Designing a minibinder for a Pacificimonas polyhydroxyalkanoic acid system protein

The target is a polyhydroxyalkanoic acid system protein from Pacificimonas, or possibly one domain of it: MEKTFQQDVPHKLGKAEAKRRMEDGLPKLLSMLPGGRADHRWEGDAMLMDYAALGQSASARMEVLEDRVLVTITLGGMLAAMGDKIAGMLGRGTRDMLEDKRRPR

The starting binder is: PALVATLLIIVAAALLKYLKNPDMPLETVMREMRPAIRRAMRRYRRRRRRRRRREEEEEEEEEEVEEAIRLVRAYANQ

A model of the two together, with the target as the first chain:
Amino acid sequence: MEKTFQQDVPHKLGKAEAKRRMEDGLPKLLSMLPGGRADHRWEGDAMLMDYAALGQSASARMEVLEDRVLVTITLGGMLAAMGDKIAGMLGRGTRDMLEDKRRPR
Amino acid sequence: PALVATLLIIVAAALLKYLKNPDMPLETVMREMRPAIRRAMRRYRRRRRRRRRREEEEEEEEEEVEEAIRLVRAYANQ
Repeated sequence: MEKTFQQDVPHKLGKAEAKRRMEDGLPKLLSMLPGGRADHRWEGDAMLMDYAALGQSASARMEVLEDRVLVTITLGGMLAAMGDKIAGMLGRGTRDMLEDKRRPR
Repeated sequence: PALVATLLIIVAAALLKYLKNPDMPLETVMREMRPAIRRAMRRYRRRRRRRRRREEEEEEEEEEVEEAIRLVRAYANQ
């Protein structure tokens, strides 16, 4: 079972320049991550990141549009259950009446 | 799983900030990213050293991922 978090983030660079800037910055940003190896690749206008460390792994997708980037984080297993809760938080508490928000804290 | 997901989300947030601020040098973004990475690593190391029930570990992991997502949200709205 998978859950996705998606957020679009506006920019004013245009697609080609945004892609160049992402490729320019990404190697150094990924190098800050401890432990394992991080990889990225492009599939058309989407950049896919993979990070594996300490016997764990995760992936993310950032699709570049002319005026925004769509960020998609796919959460599997235990993290998928958290995805509903996290999506609700980003929707400014669309599910604000829901019982389980913030309770574990 | 929460640590690597949190760290990857932090990278995504940093990259978004770099894109949204064309005049910002990458080094500034990296400097802002570093405390978030350090906090995630400290939480991970603390969890490894403490004997914890599975429920407590899951709760802490949920909070950590939620914090990382809030970072993405903050940059999306800048």

All structures and effects on binding described here are computed predictions, not laboratory measurements.

Variant 1. Asp23Tyr, applied to the starting binder, yields a predicted affinity about equal to the original. Neither side chain at this loop position makes steady contact with the target, so the start remains the working design.

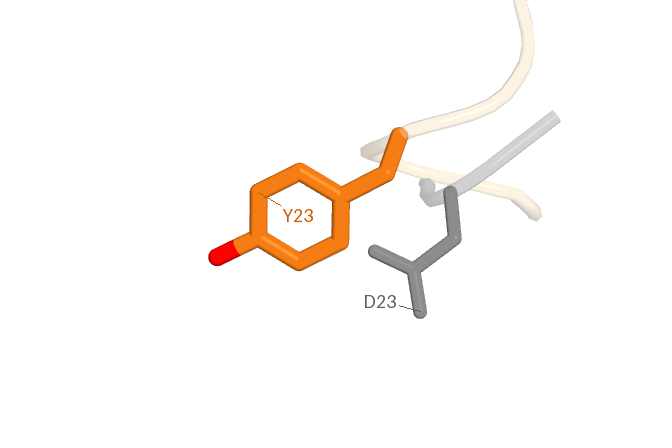
Asp23Tyr, with the old side chain gray and the new one orange; target residues, blue in the close-ups, are too distant to appear here. Only one of the repeated predictions is pictured each time, with dashes for its possible hydrogen bonds; the description keeps to bonds found in a majority of the models.

Variant 2. Following Arg34Asn, the modelled complex is about equally stable. Both residues lie against target Met32 from the binder's second helix, which suggests that this contact needs neither arginine's length nor its charge. Arg34 stays.

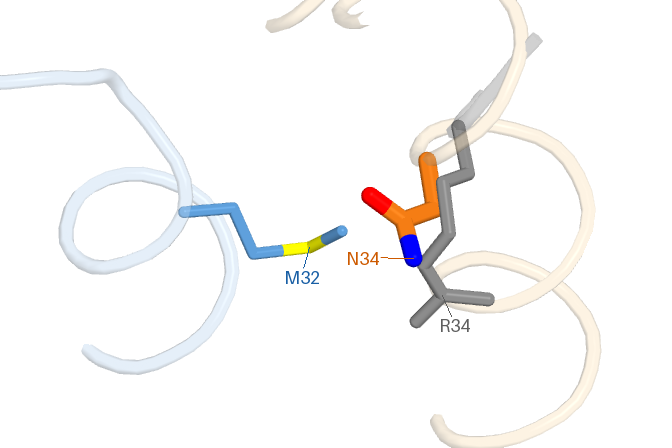
Arg34Asn beside target Met32.

Variant 3. The Val4Pro change is predicted to be neutral for binding. Proline keeps valine's contacts with target Tyr51, Gln56 and Ser57 but loses Ala53 and Ala58, while binder Leu8 gains Tyr51. Proline is often tolerated in a helix's first turn, where this one sits. The working design is unchanged.

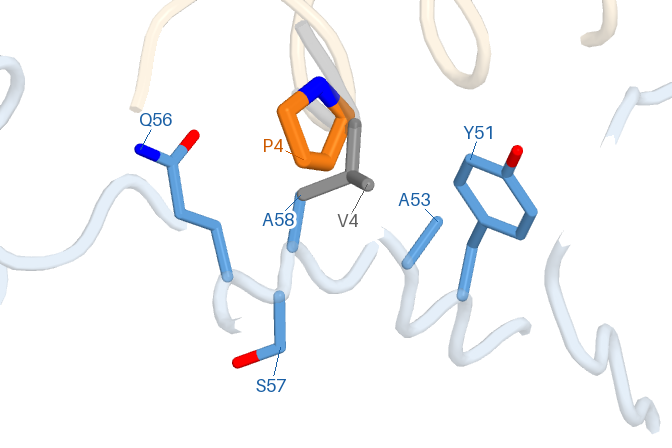
Val4Pro with target Tyr51, Ala53, Gln56, Ser57 and Ala58.

Variant 4. Predicted binding strength for Leu19Tyr is lower than for the working design. Leucine, late in the first helix, nestles against target Ala18, Arg21 and Met22. Tyrosine keeps Met22 but otherwise turns toward His11, Leu13 and Val69. The ring probably fits this site less well, and Leu19 stays.

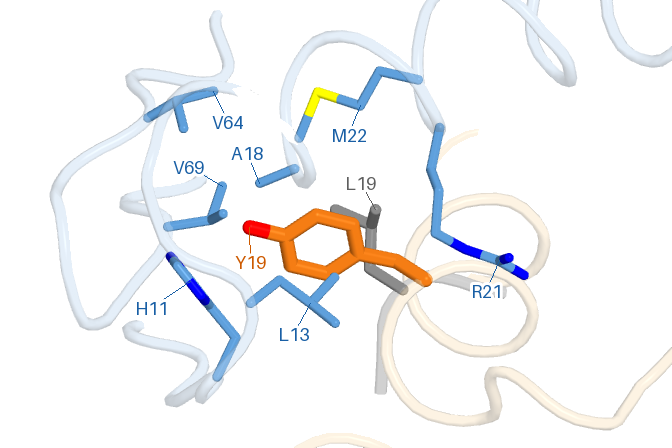
Leu19Tyr among target His11, Leu13, Ala18, Arg21, Met22 and Val69.

Variant 5. Ala2Gly and Val65Ala together yield a binder of much the same predicted affinity. Position 2 only grazes the target in either form. The binder shifts its pose, and position 65, in the third helix, exchanges target Ile86 for Leu75. New contacts, including a salt bridge from binder Glu62 to target Lys3, may offset the smaller side chains. Neither edit is kept.

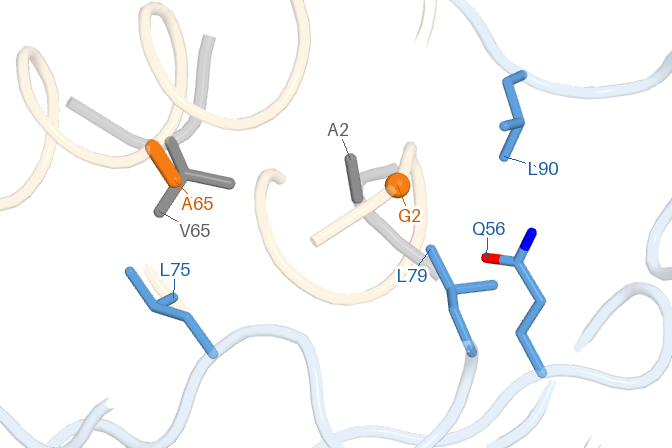
Val65Ala and Ala2Gly with target Gln56, Leu75, Leu79 and Leu90, the old binder overlaid on the new pose.

Variant 6. Following Glu66Asp and Arg73Tyr, both in the third helix, the complex is predicted to be about as stable as before. The shorter aspartate leaves target Ile86 and Met89 and forms a salt bridge with Lys3, while tyrosine, like arginine, merely brushes Gln7. Lost packing and a new charge pair may balance. The working design stands.

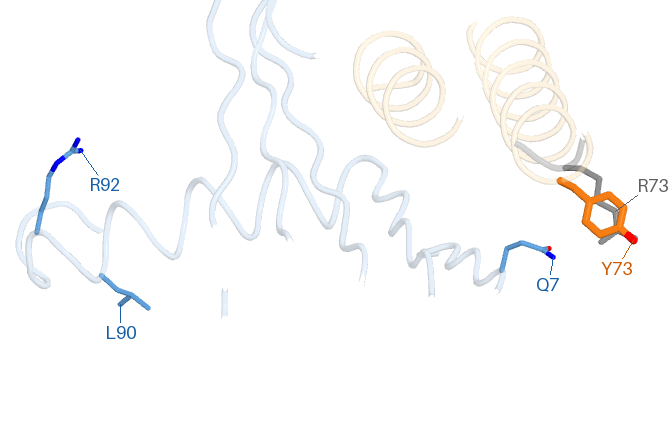
Arg73Tyr near target Gln7, Leu90 and Arg92.

Variant 7. The Leu7Met and Leu26Trp changes together hurt predicted binding. Both keep their old partners: methionine in the first helix adds target Leu33, and tryptophan in the second adds a hydrogen bond to target Asp24. However, binder Leu8, Tyr18 and Val65 lose contacts with target Met49, Gly25 and Ile86, respectively. The larger residues may disturb the surrounding fit, though neither can be blamed alone. Both are dropped.

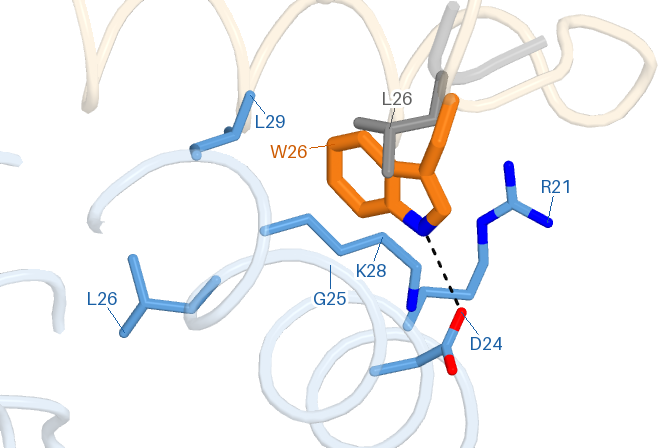
Leu26Trp with target Asp24, Gly25, Lys28 and Leu29.

Variant 8. Binding for Leu16Tyr is predicted to be weaker than for the working design. From the first helix, leucine fills a hydrophobic patch formed by target Val9, Met62, Val69 and Val71. Tyrosine keeps only Val9 of these and reaches Pro10, hydrogen bonding to its backbone. That bond apparently cannot repay the lost nonpolar packing, so Leu16 stays.

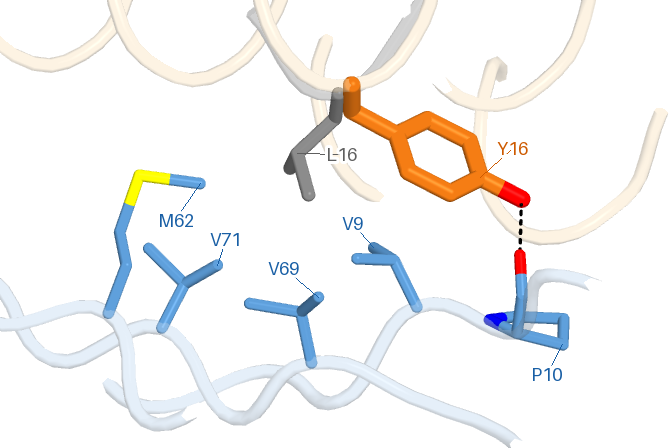
Leu16Tyr with target Val9, Pro10, Met62, Val69 and Val71.

Variant 9. Pro1Ser yields a tighter predicted binder. Proline at the binder's N-terminus rests against target Gln56 and Leu79. Serine gives up Leu79 but hydrogen bonds to Gln56 through both backbone and side chain, and binder Lys20 gains a hydrogen bond to the backbone of target Pro10. A small polar residue plausibly suits the glutamine's amide better. This variant becomes the working design.

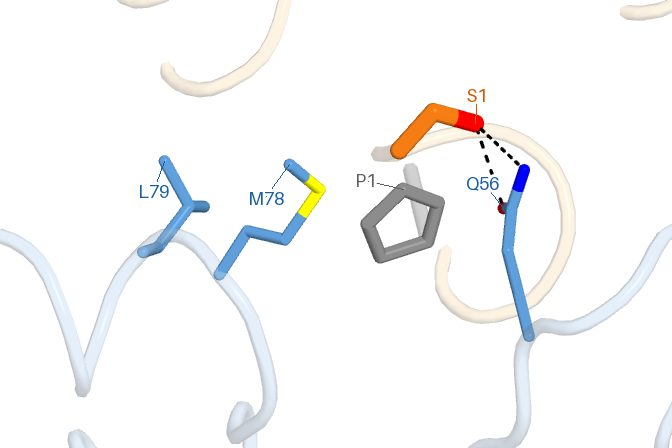
Pro1Ser near target Gln56, Met78 and Leu79.

Variant 10. Following Leu15Lys and Glu62Gln, modelled stability is about unchanged. Leu15, in the first helix, touches target Met22, Leu29 and Met62. In a shifted pose, lysine exchanges Met62 for Leu26 and hydrogen bonds to the backbone of Arg21, Met22 and Asp24, which may compensate for placing a charge among nonpolar residues. Binder position 62 has no steady contact in either model. Neither edit is kept.

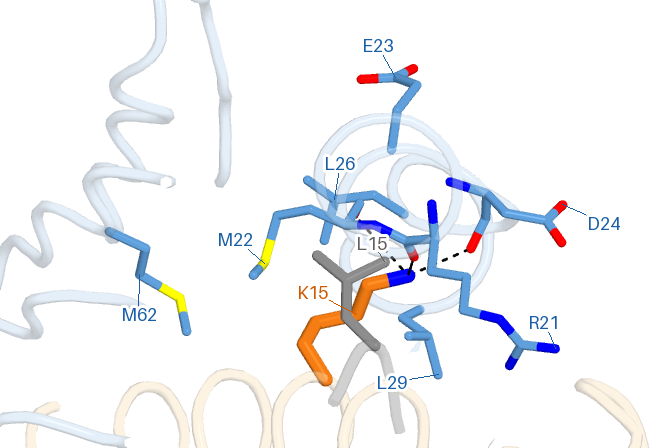
Leu15Lys with target Arg21, Met22, Asp24, Leu26, Leu29 and Met62.

Variant 11. The combination of Val4Pro and Val72Ile is predicted to help binding. Proline again holds target Tyr51, Gln56 and Ser57. Isoleucine, in the third helix, keeps target Gln7 but loses Phe5, and binder Leu15 gains target Leu26. These contacts do not readily explain the gain. Val4Pro was neutral alone, but before Ser1 was present, so the credit cannot be assigned. Both edits enter the working design.

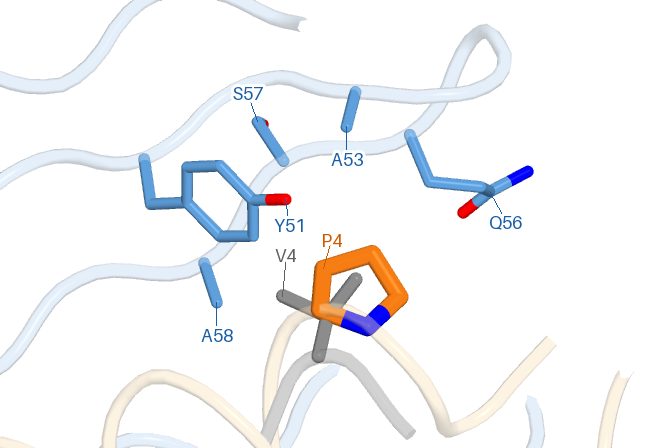
Val4Pro with target Tyr51, Ala53, Gln56, Ser57 and Ala58.

Variant 12. Modelled binding strength for Pro4Met is lower than for the working design. Methionine recovers target Ala53 and Ala58, yet distant contacts disappear: binder Leu16 leaves target Val71, Pro22 leaves target Leu13, and Met24 loses its backbone hydrogen bond to target Arg21. A long side chain here may unsettle the far end of the helix. Pro4 stays.

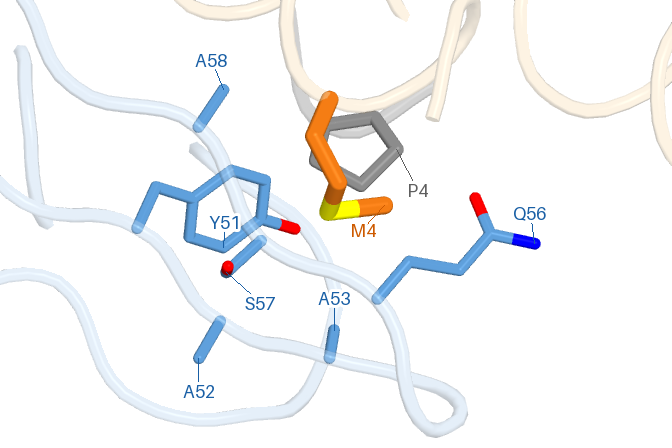
Pro4Met with target Tyr51, Ala53, Gln56, Ser57 and Ala58.

Variant 13. Leu19His with Arg70Glu yields a looser predicted binder. Histidine keeps target Ala18 and Met22 but trades Leu13 and Arg21 for His11 and Val69. Position 70, in the third helix, has no steady contact with either charge. The result echoes Leu19Tyr and suggests that rings fit poorly at 19, although the charge reversal may contribute. Both edits are dropped.

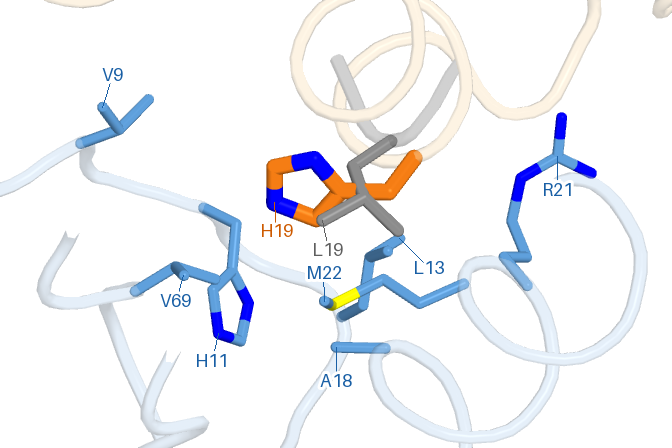
Leu19His among target His11, Leu13, Ala18, Arg21, Met22 and Val69.

Variant 14. Following Pro4Trp and Tyr44Ser, the computed complex is less stable. Tryptophan keeps target Tyr51 but abandons Gln56 and Ser57 for Pro34, and binder Leu7 loses Tyr51. Serine, in the second helix, no longer reaches target Leu54. Crowding at one site and a gap at the other could each matter, and neither edit is kept.

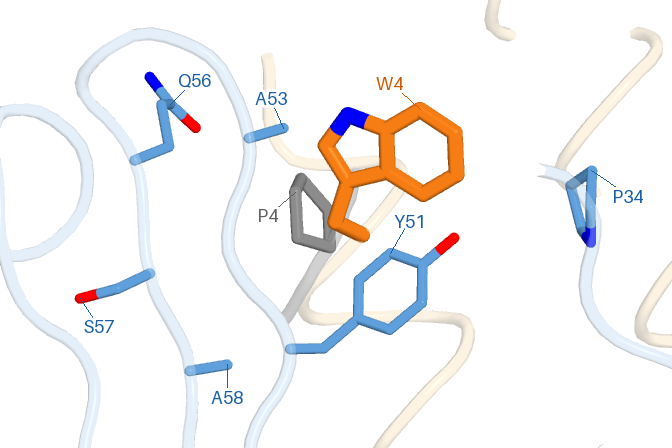
Pro4Trp with target Pro34, Tyr51, Gln56 and Ser57.

Variant 15. The Glu61Phe and Glu62Ala changes in the third helix together hurt predicted binding. Glu61 only skims target Met82, whereas phenylalanine meets Leu75, Leu79, Met82 and Ile86. Alanine touches Met89 but gives up Met82 and the salt bridge that Glu62 makes with Lys85 in the working design. The added hydrophobic contact is apparently not enough, and both glutamates stay.

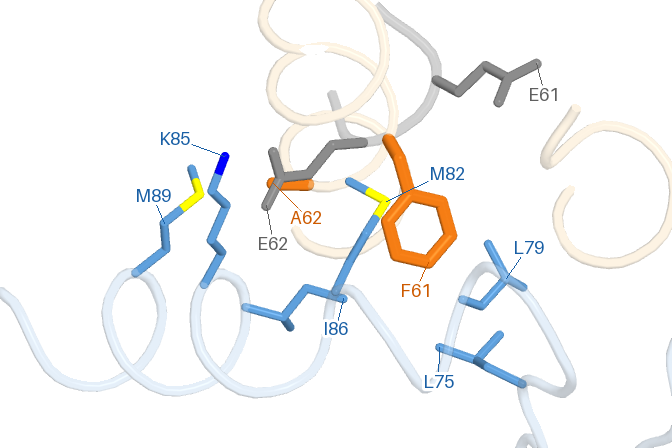
Glu62Ala and Glu61Phe with target Leu75, Leu79, Met82, Lys85, Ile86 and Met89.

Variant 16. Predicted binding strength for Leu19Ile with Glu62Ala is level with the working design. Isoleucine keeps target Leu13 and Met22, replacing Ala18 and Arg21 with His11. It loses Arg21 just as the rings did, so its aliphatic character may be what matters. Alanine again removes the bridge to target Lys85, which suggests that this bridge is dispensable and that Phe61 was the likelier problem in variant 15. Neither edit is adopted.

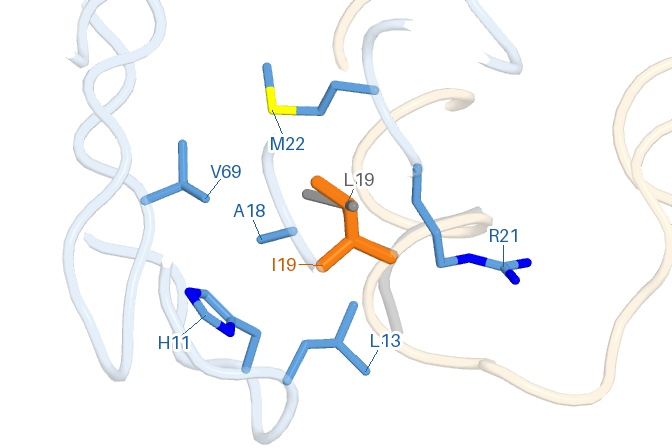
Leu19Ile among target His11, Leu13, Ala18, Arg21 and Met22.

Variant 17. Val11Met and Glu27Asp yield a binder predicted to match the working design. Methionine, in the first helix, keeps target Leu30 and Leu33 and adds Leu29, while aspartate in the second just grazes Lys28. The leucine patch seems to accept either hydrophobic residue. The working design stands.

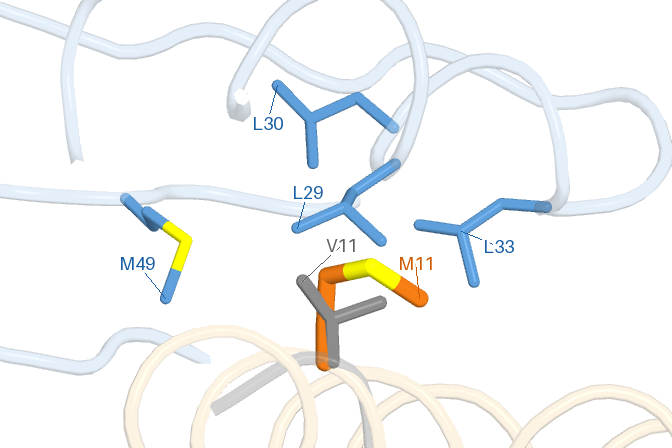
Val11Met with target Leu29, Leu30, Leu33 and Met49.

Variant 18. Following Tyr44His, the modelled complex is about equally stable. Histidine preserves tyrosine's contact with target Leu54, so a smaller ring appears sufficient, although binder Leu19 loses touch with target Arg21. Tyr44 stays.

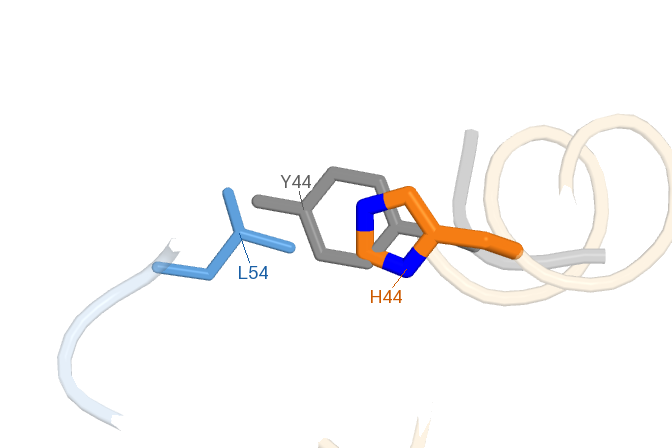
Tyr44His beside target Leu54.

Variant 19. The Glu66Ala and Tyr75Ile changes, both in the third helix, help predicted binding. Glu66 lies against target Ile86 and Met89, whereas alanine meets Met89 and Leu90. Position 75 only brushes target Val9 in either form, while binder Lys20 gains Val9 and Glu62 gains Met89. Removing a charge beside nonpolar residues is a plausible cause, but the edits are not tested separately. Both are kept.

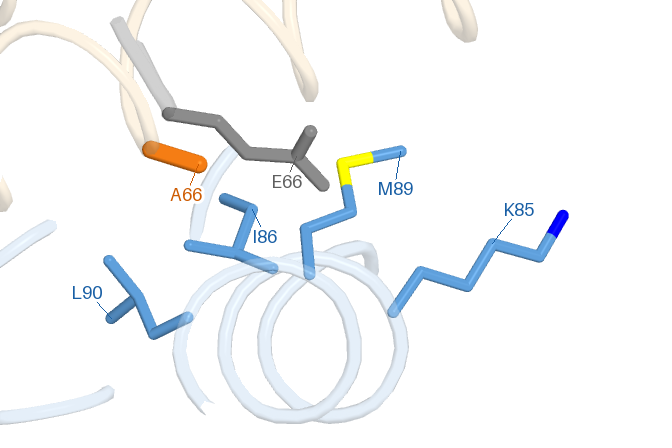
Glu66Ala with target Lys85, Ile86, Met89 and Leu90.

The best design overall carries Pro1Ser, Val4Pro, Glu66Ala, Val72Ile and Tyr75Ile. It is predicted to bind far better than the start, and its interface is modelled with confidence. Its sequence is: SALPATLLIIVAAALLKYLKNPDMPLETVMREMRPAIRRAMRRYRRRRRRRRRREEEEEEEEEEVAEAIRLIRAIANQ

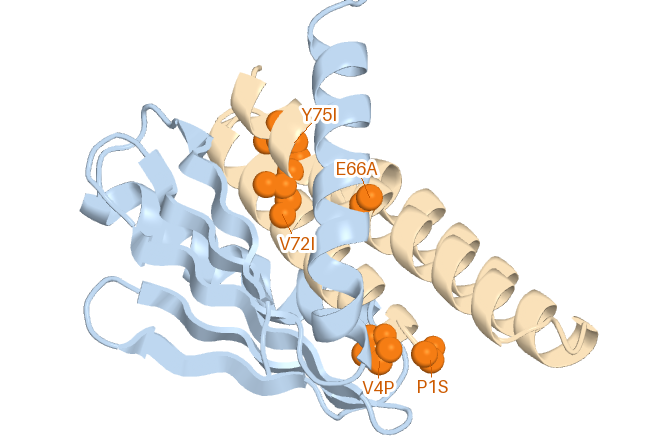
The final complex, with the target pale blue, the binder pale orange and side chains that differ from the start as orange spheres.

For this target, the predictions favor a largely aliphatic first helix. Binder Leu7, Leu8, Val11, Leu15, Leu16 and Leu19 cover a nonpolar surface that includes target Met22, Leu29, Leu33, Met49, Tyr51, Met62 and Val71. Leucine is favored at 16 and leucine or isoleucine at 19, whereas the rings tried at these positions fare worse. At the helix's start, the models prefer serine at 1 and a compact residue such as proline at 4, rather than methionine or tryptophan. At its far end, binder Tyr18 and the following loop make backbone hydrogen bonds to target Arg21.

The second helix supplies hydrophobic contacts to target Leu29, Met32 and Pro34, and either ring tried at binder position 44 serves against target Leu54. The third meets target Ile86, Met89 and Leu90 through Val65, Ala66 and Ile69, with Ile72 beside target Gln7. Alanine at 66 and isoleucine at 72 and 75 are favored, though only as parts of paired edits, and the salt bridge from position 62 appears optional. The predictions argue against adding bulk simply to gain contacts: variants with Met4, Trp26 or Phe61 all touch more of the target locally, yet are predicted to bind less well.